# Reading a nanobody interface, one substitution at a time

The target is an antitoxin Xre/MbcA/ParS-like toxin-binding domain-containing protein from Rhodanobacteraceae: MRQAVRSSKASDSLRNVSEELRGLDRVRDAAVQRAFSVLEEQHAAIAHLVIQSIGDRQRAARWMCMHQRAFGGRSAYDLLAEGDVDTVCDRLTANMPVPTIASQRDAAY

The starting binder is a 115-residue nanobody: QLQLVESGGGLVQAGGSMRLSCAASRNIEHLILGWHRQAPGKQRELVAKILRTWTKYADSVKGRFTISRDNTKNTVYLQMNSLKVEDTAVYYCAAAKVFEDDKYWGQGTQVTVSS

Computed backbone of the complex, before any changes:
Amino acid sequence: MRQAVRSSKASDSLRNVSEELRGLDRVRDAAVQRAFSVLEEQHAAIAHLVIQSIGDRQRAARWMCMHQRAFGGRSAYDLLAEGDVDTVCDRLTANMPVPTIASQRDAAY
Amino acid sequence: QLQLVESGGGLVQAGGSMRLSCAASRNIEHLILGWHRQAPGKQRELVAKILRTWTKYADSVKGRFTISRDNTKNTVYLQMNSLKVEDTAVYYCAAAKVFEDDKYWGQGTQVTVSS
């Protein structure tokens, strides 16, 4: 009987933490999607650019909310709210290569 | 695999114009495309890049150079106006994807601006 009640108070505490975190994740995920819907309505060209650059809408929506070092710890939404489209697009295009001689030969494919 | 072939380079007098072309071996619609240049004794530098309709230019070429693309011909262009001697360089076409390591370069085309 004692073994069947294995520290149920500690297990309940961690279960409550896990449930709370899952609940916050669901709320955050919903907010992420609503925010992207606002972007699609108010700035369709930017929203389409991010979707096509990232590869799918859900990943694009999450990307827009990420706090990034390139944005000084802010999100892309923070920059767009200030009218700074160019920094966001510059980040999307940061993979533009810096060439080496070996890279030039590989580009012939 | 993606192949990029530059053309259109040559000799031009200062103040003149020239258009470079870069033919890609397949669809470029979703790629980051760009032009870089390397002058003798200098590091290769970004001149212009384009993703869909968004463009960015190096400060030294703003207002003089225009990057554009024709997706039906799988071709990216660099229109160079008001050319200066310091624009003399080998110009390279480049392509990349946003979050992938695949990067592609052309062989380069020489642009020489005489005074």

The site includes helical target residues H48, L49, Q52, S53, I54 and W63, a helical stretch from D86 to T93, and a loop from N95 to P99. The nanobody meets it with its three variable loops (CDR1, CDR2 and CDR3) and part of its framework. Numbering runs sequentially along each chain, without an antibody scheme. All structures and binding outcomes here are computational estimates, and none has been measured.

## 1. G34M

Binder G34, in CDR1, only grazes target M96. What happens when it becomes methionine?

The design is predicted to bind more weakly than the start, and no reliable pose emerges. There may be too little room here for a long side chain.

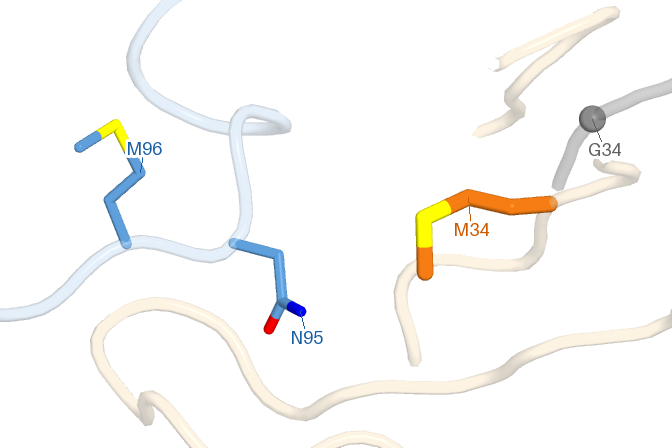
G34M beside target N95 and M96, with the old side chain in gray, the new in orange and target residues in blue. Each close-up shows one of several predicted models, with close polar atoms joined by dashes; the discussion ignores those that don't recur across predictions.

## 2. I32M

Binder I32, also in CDR1, rests against target T93 and M96. How does an unbranched methionine compare?

The modelled interaction gets weaker, and the binder's placement is uncertain. Both residues are hydrophobic, which suggests that the shape of isoleucine matters.

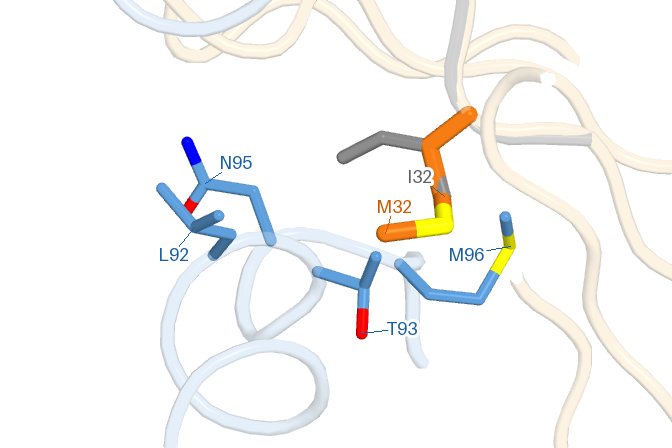
I32M overlaid on the earlier pose, with target L92, T93, N95 and M96.

## 3. V98S

In CDR3, binder V98 lies against target S53 and L92 while its backbone hydrogen-bonds to target N95. What does serine do here?

The predicted effect is negative, with no dependable pose to inspect. Serine has the same backbone groups, so the likelier cost is the loss of nonpolar surface against target L92.

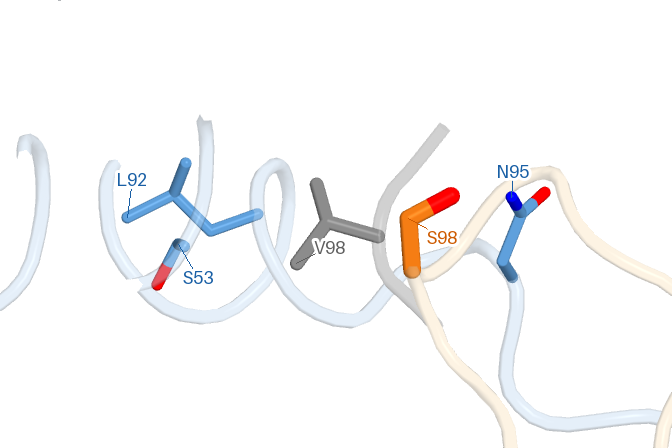
V98S overlaid on the earlier pose, with target S53, L92 and N95.

## 4. H30G

Binder H30, in CDR1, brushes target Q52. What follows when glycine removes its side chain?

This design is predicted to bind more tightly, and H30G is carried forward. G30 only skims target Q52 and S53, but binder L51 and F99 now reach target L92, and binder K103 hydrogen-bonds to the backbone of target N95. Binder K49 loses its salt bridge to target D90, and binder A94 leaves target P97. The benefit may be indirect, with glycine letting the loops settle differently.

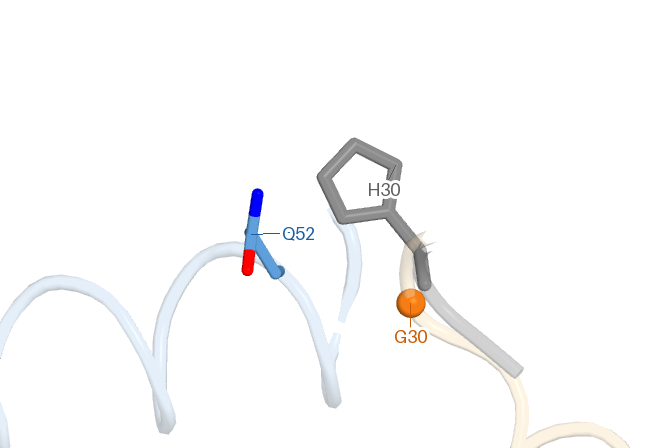
H30G near target Q52, with the old binder overlaid on the new pose.

## 5. K49S

Binder K49, in CDR2, lies along target T93 and M96, hydrogen-bonding to both backbones and to the T93 side chain. Can serine, also a hydrogen-bond donor, take its place?

Predicted binding is far weaker than for the best design so far, and the pose is unresolved. Serine is probably too short to reach those partners or replace the packing of lysine's hydrocarbon stem.

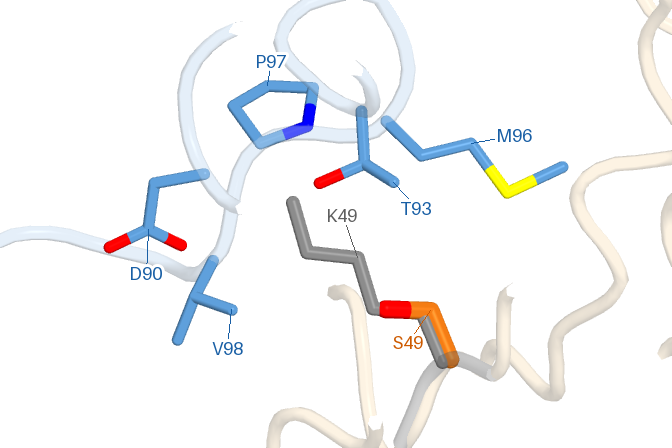
K49S overlaid on the earlier pose, with target D90, T93, M96, P97 and V98.

## 6. K103F

Binder K103, in CDR3, hydrogen-bonds to the backbone of target N95 and touches target M96. What comes of trading it for phenylalanine?

The modelled interaction weakens. The ring meets target N95, M96 and P99, but the hydrogen bond is gone. Binder L51 also loses target L92, while binder K49 regains its salt bridge to target D90. In this design, the gains apparently do not cover the losses.

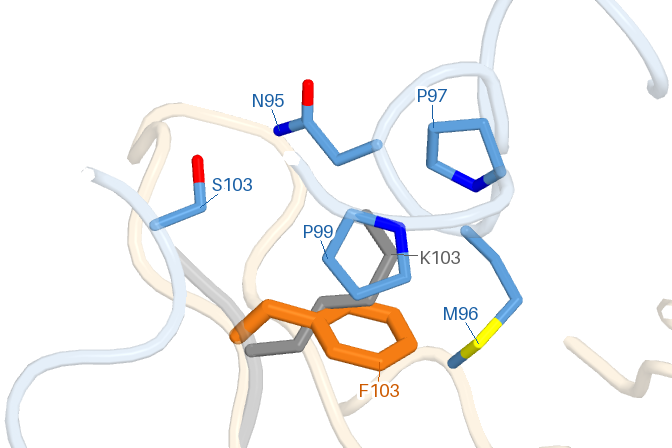
K103F with target N95, M96, P97 and P99, the old binder overlaid on the new pose.

## 7. I32V

Return to binder I32, against target T93 and M96. What if valine keeps the branch but drops one carbon?

The predicted effect is strongly negative, and the binder cannot be placed with confidence. Since methionine also falls short, this position seems to need both the reach and the branching of isoleucine.

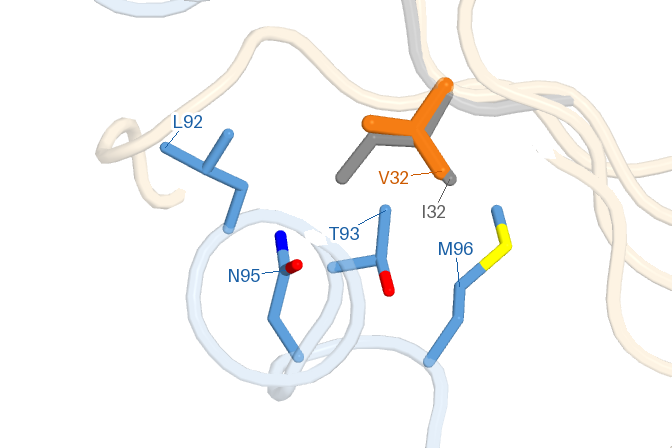
I32V overlaid on the earlier pose, with target L92, T93, N95 and M96.

## 8. R52L

Binder R52, in CDR2, contacts target L49 and Q52 and hydrogen-bonds to the latter. How does an uncharged leucine fare?

The modelled interaction gets stronger, so the best design so far becomes H30G+R52L. Leucine touches the same two residues without the hydrogen bond. A compact nonpolar side chain plausibly suits target L49, and an exposed hydrogen bond may be worth little when water competes for it.

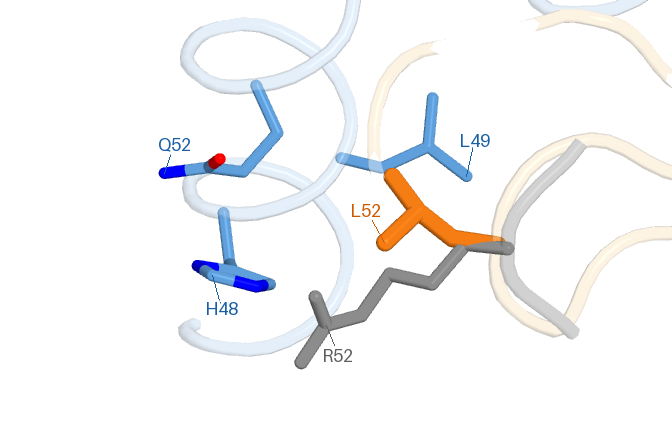
R52L beside target H48, L49 and Q52.

## 9. E29H

Binder E29, in CDR1, sits at the edge of contact with target H48 and Q52. Which way does histidine move the prediction?

The design is expected to bind more weakly. H29 forms a hydrogen bond to target Q52, but binder K56, F99 and K103 lose their packing against target V98, L92 and M96, respectively. A bond at the rim may not repay looser packing elsewhere.

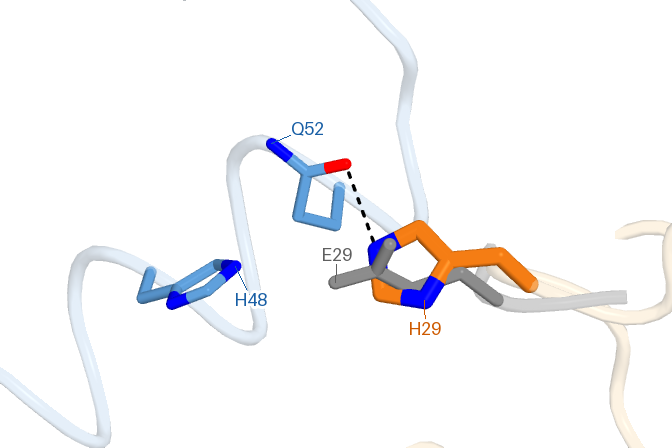
E29H beside target H48 and Q52.

## 10. F99G

Binder F99, in CDR3, sits against target I54, W63 and L92. What does glycine bring to this position?

Predicted binding becomes much weaker. G99 scarcely reaches target L92 and N95, although binder E45 picks up target P99 and binder K49 pairs with target D90. The likely cost is leaving a hydrophobic patch uncovered.

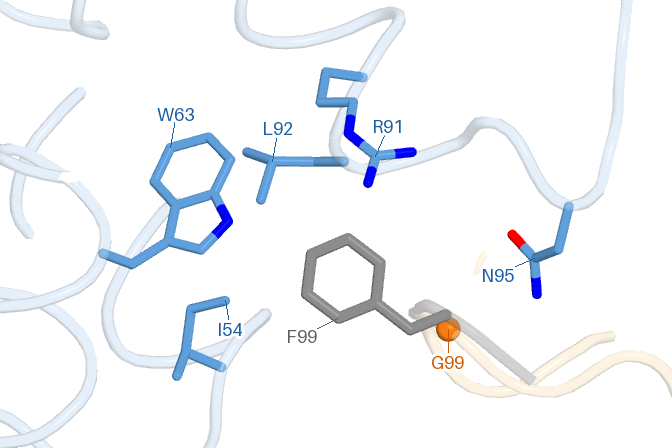
F99G with target I54, W63, R91, L92 and N95.

## 11. A96W

Binder A96, in CDR3, makes only glancing contact with target N95 and M96. What if it grows into tryptophan?

The modelled interaction is far weaker, with no trustworthy pose. The large ring may crowd the target loop, since light contact need not mean there is space to fill.

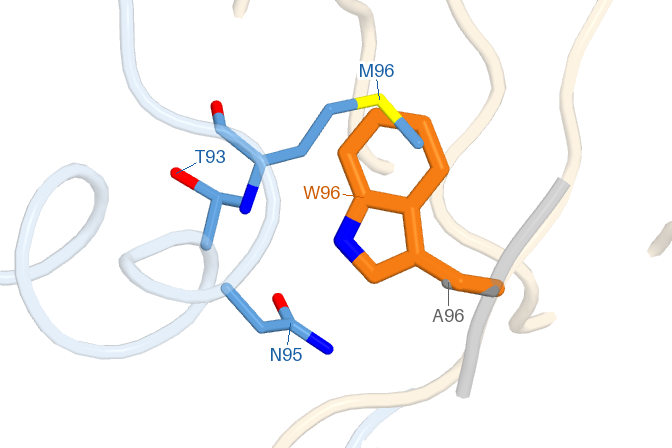
A96W overlaid on the earlier pose, with target T93, N95 and M96.

## 12. L51F

Binder L51, in CDR2, sits among target L49, S53, L92 and T93. How does the larger phenylalanine compare?

The design is predicted to bind much more weakly. The ring keeps target L49, L92 and T93 but loses S53, and the pose shifts. Binder L52, F99 and K103 come away from target Q52, L92 and M96, respectively. The ring probably fits only by displacing the binder.

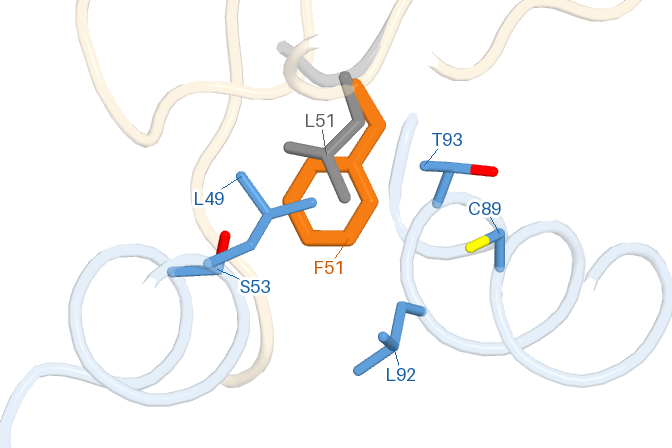
L51F with target L49, S53, C89, L92 and T93, the old binder overlaid on the new pose.

## 13. K103F

With R52L in place, binder K103 still bonds to the backbone of target N95 and touches target M96. What does phenylalanine do in this background?

The predicted effect is positive, making H30G+R52L+K103F the best design so far. F103 lies against target N95 and M96, binder V98 gains target I54, and this time binder L51 keeps target L92. Only R52L separates this design from design 6, so the ring's value appears to depend on how the rest of the binder sits.

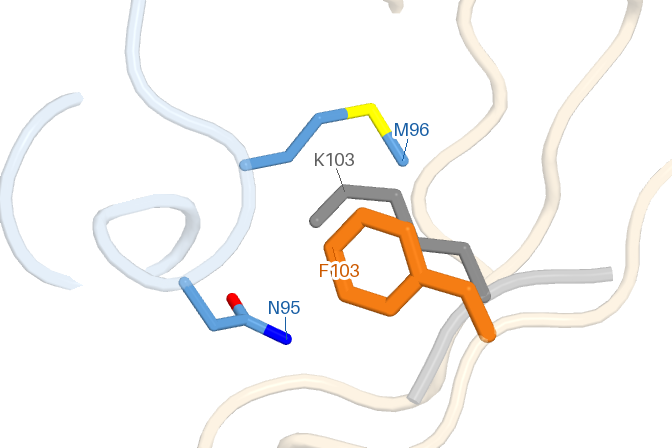
K103F beside target N95 and M96.

## 14. W54F

Binder W54, in CDR2, covers target D86, C89, D90 and T93 and hydrogen-bonds to D86. What changes with phenylalanine's smaller ring?

The modelled interaction gets much weaker. F54 touches the same residues but lacks the indole NH that donates the hydrogen bond, and binder V98 loses target I54. That bond, perhaps together with tryptophan's breadth, seems important.

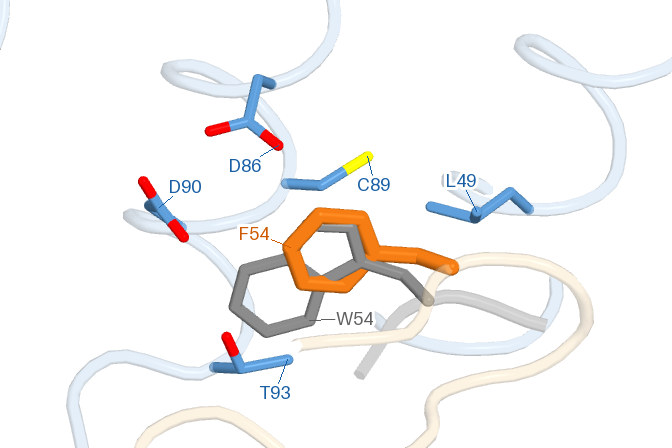
W54F with target L49, D86, C89, D90 and T93.

## 15. K97P

Binder K97, in CDR3, hydrogen-bonds to target N95 through its backbone. What is the effect of a rigid proline?

Predicted binding weakens sharply. The backbone bond survives and binder V98 loses target I54, which hardly explains so large a drop. Proline may restrict the loop unfavorably.

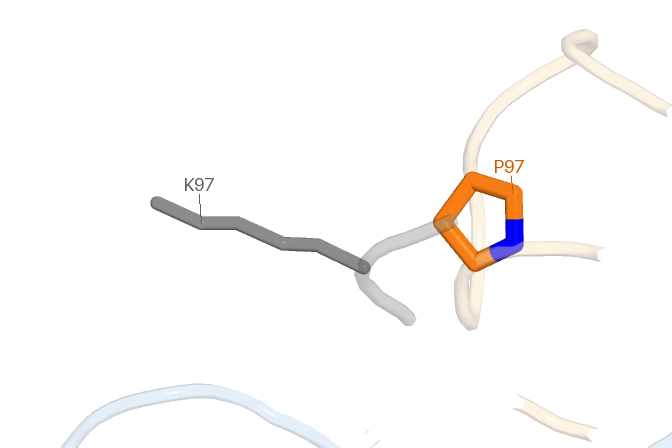
K97P, with no target residue near enough to be drawn.

## 16. F103Y

Binder F103 rests on target N95 and M96. Does adding tyrosine's hydroxyl make a difference?

Predicted binding is essentially unchanged, and F103 stays. Tyrosine keeps both contacts and adds a hydrogen bond to the backbone of target N95. That bond may only repay the cost of taking the hydroxyl out of water.

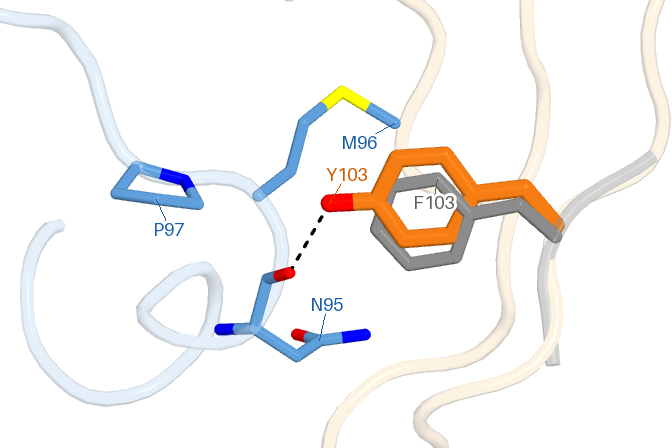
F103Y beside target N95, M96 and P97.

## 17. E100W

Binder E100, in CDR3, uses its backbone to hydrogen-bond to target N95. How does the design respond to tryptophan here?

It is predicted to bind far more weakly. The bond remains, and binder H36 and R44 gain contacts with target P97 and P99. However, binder K49 loses its bond to the backbone of target M96, and binder V98 and F99 lose target I54 and L92, respectively. The added bulk or missing charge may change how CDR3 sits.

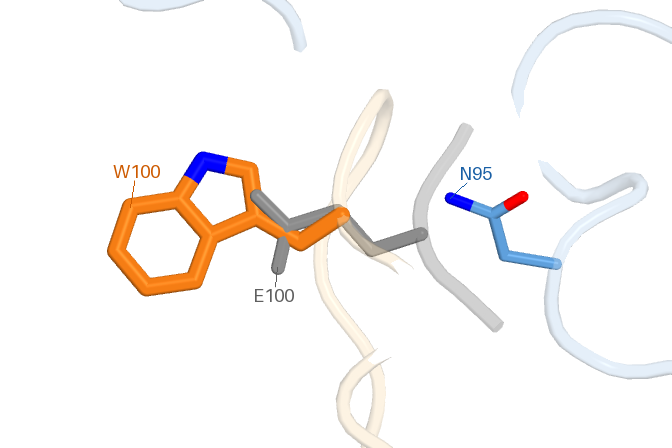
E100W near target N95, with the old binder overlaid on the new pose.

## 18. F99S

Binder F99 still contacts target I54, W63 and L92. What happens with a small, polar serine?

The predicted effect is large and negative. S99 merely grazes target N95. Binder L46 loses target M96 and V98, and binder K49 trades its backbone bond with target M96 for a salt bridge to target D90, while binder H36 gains target P97 and P99. As with glycine, the likely cause is the uncovered hydrophobic patch.

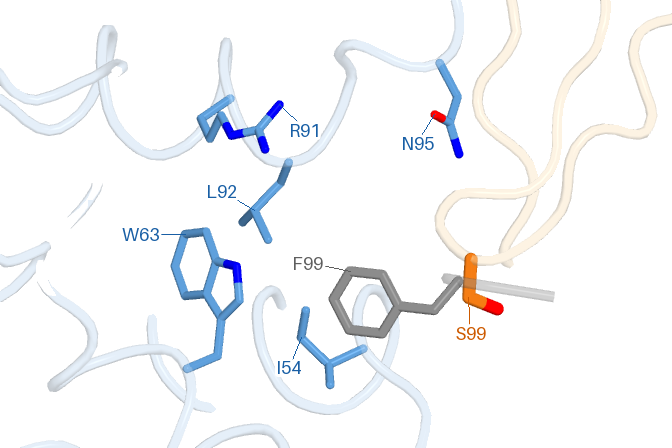
F99S with target I54, W63, R91, L92 and N95.

## What does this target want from a binder?

The best design overall is H30G+R52L+K103F: QLQLVESGGGLVQAGGSMRLSCAASRNIEGLILGWHRQAPGKQRELVAKILLTWTKYADSVKGRFTISRDNTKNTVYLQMNSLKVEDTAVYYCAAAKVFEDDFYWGQGTQVTVSS

It is predicted to bind far more tightly than the start, and its interface is modelled with confidence.

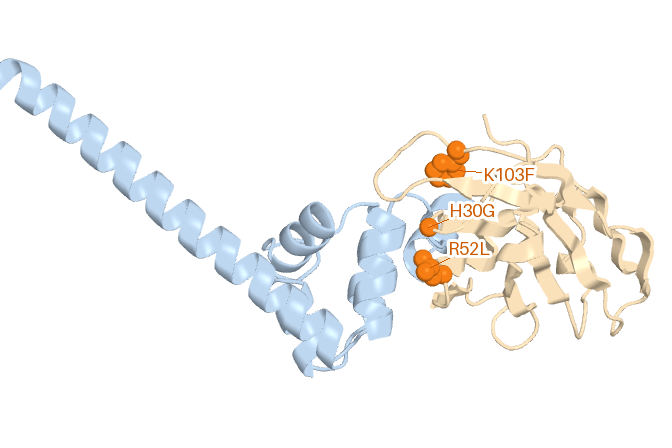
The final complex, with the target in pale blue, the binder in pale orange and side chains that differ from the start as orange spheres.

The predictions favor closely fitted hydrophobic side chains: binder F99 over target I54, W63 and L92, binder V98 beside it, binder L51 against target L49 and L92, and binder I32 on target T93 and M96. They also favor residues that pack and hydrogen-bond at once, namely binder K49 at target T93 and M96 and binder W54 at target D86. The backbones of binder K97 and E100 hold target N95 as well.

Around these contacts, the predictions prefer glycine to histidine at binder position 30 and leucine to arginine at 52. With that leucine present, phenylalanine and tyrosine serve about equally at 103.

On the binder, they disfavor shrinking 49, 54, 98 or 99, reshaping 32, adding bulk at 34, 51, 96 or 100, and placing histidine at 29 or proline at 97. A new contact is best judged by what happens to the rest of the modelled interface, especially the packing around target L92 and M96.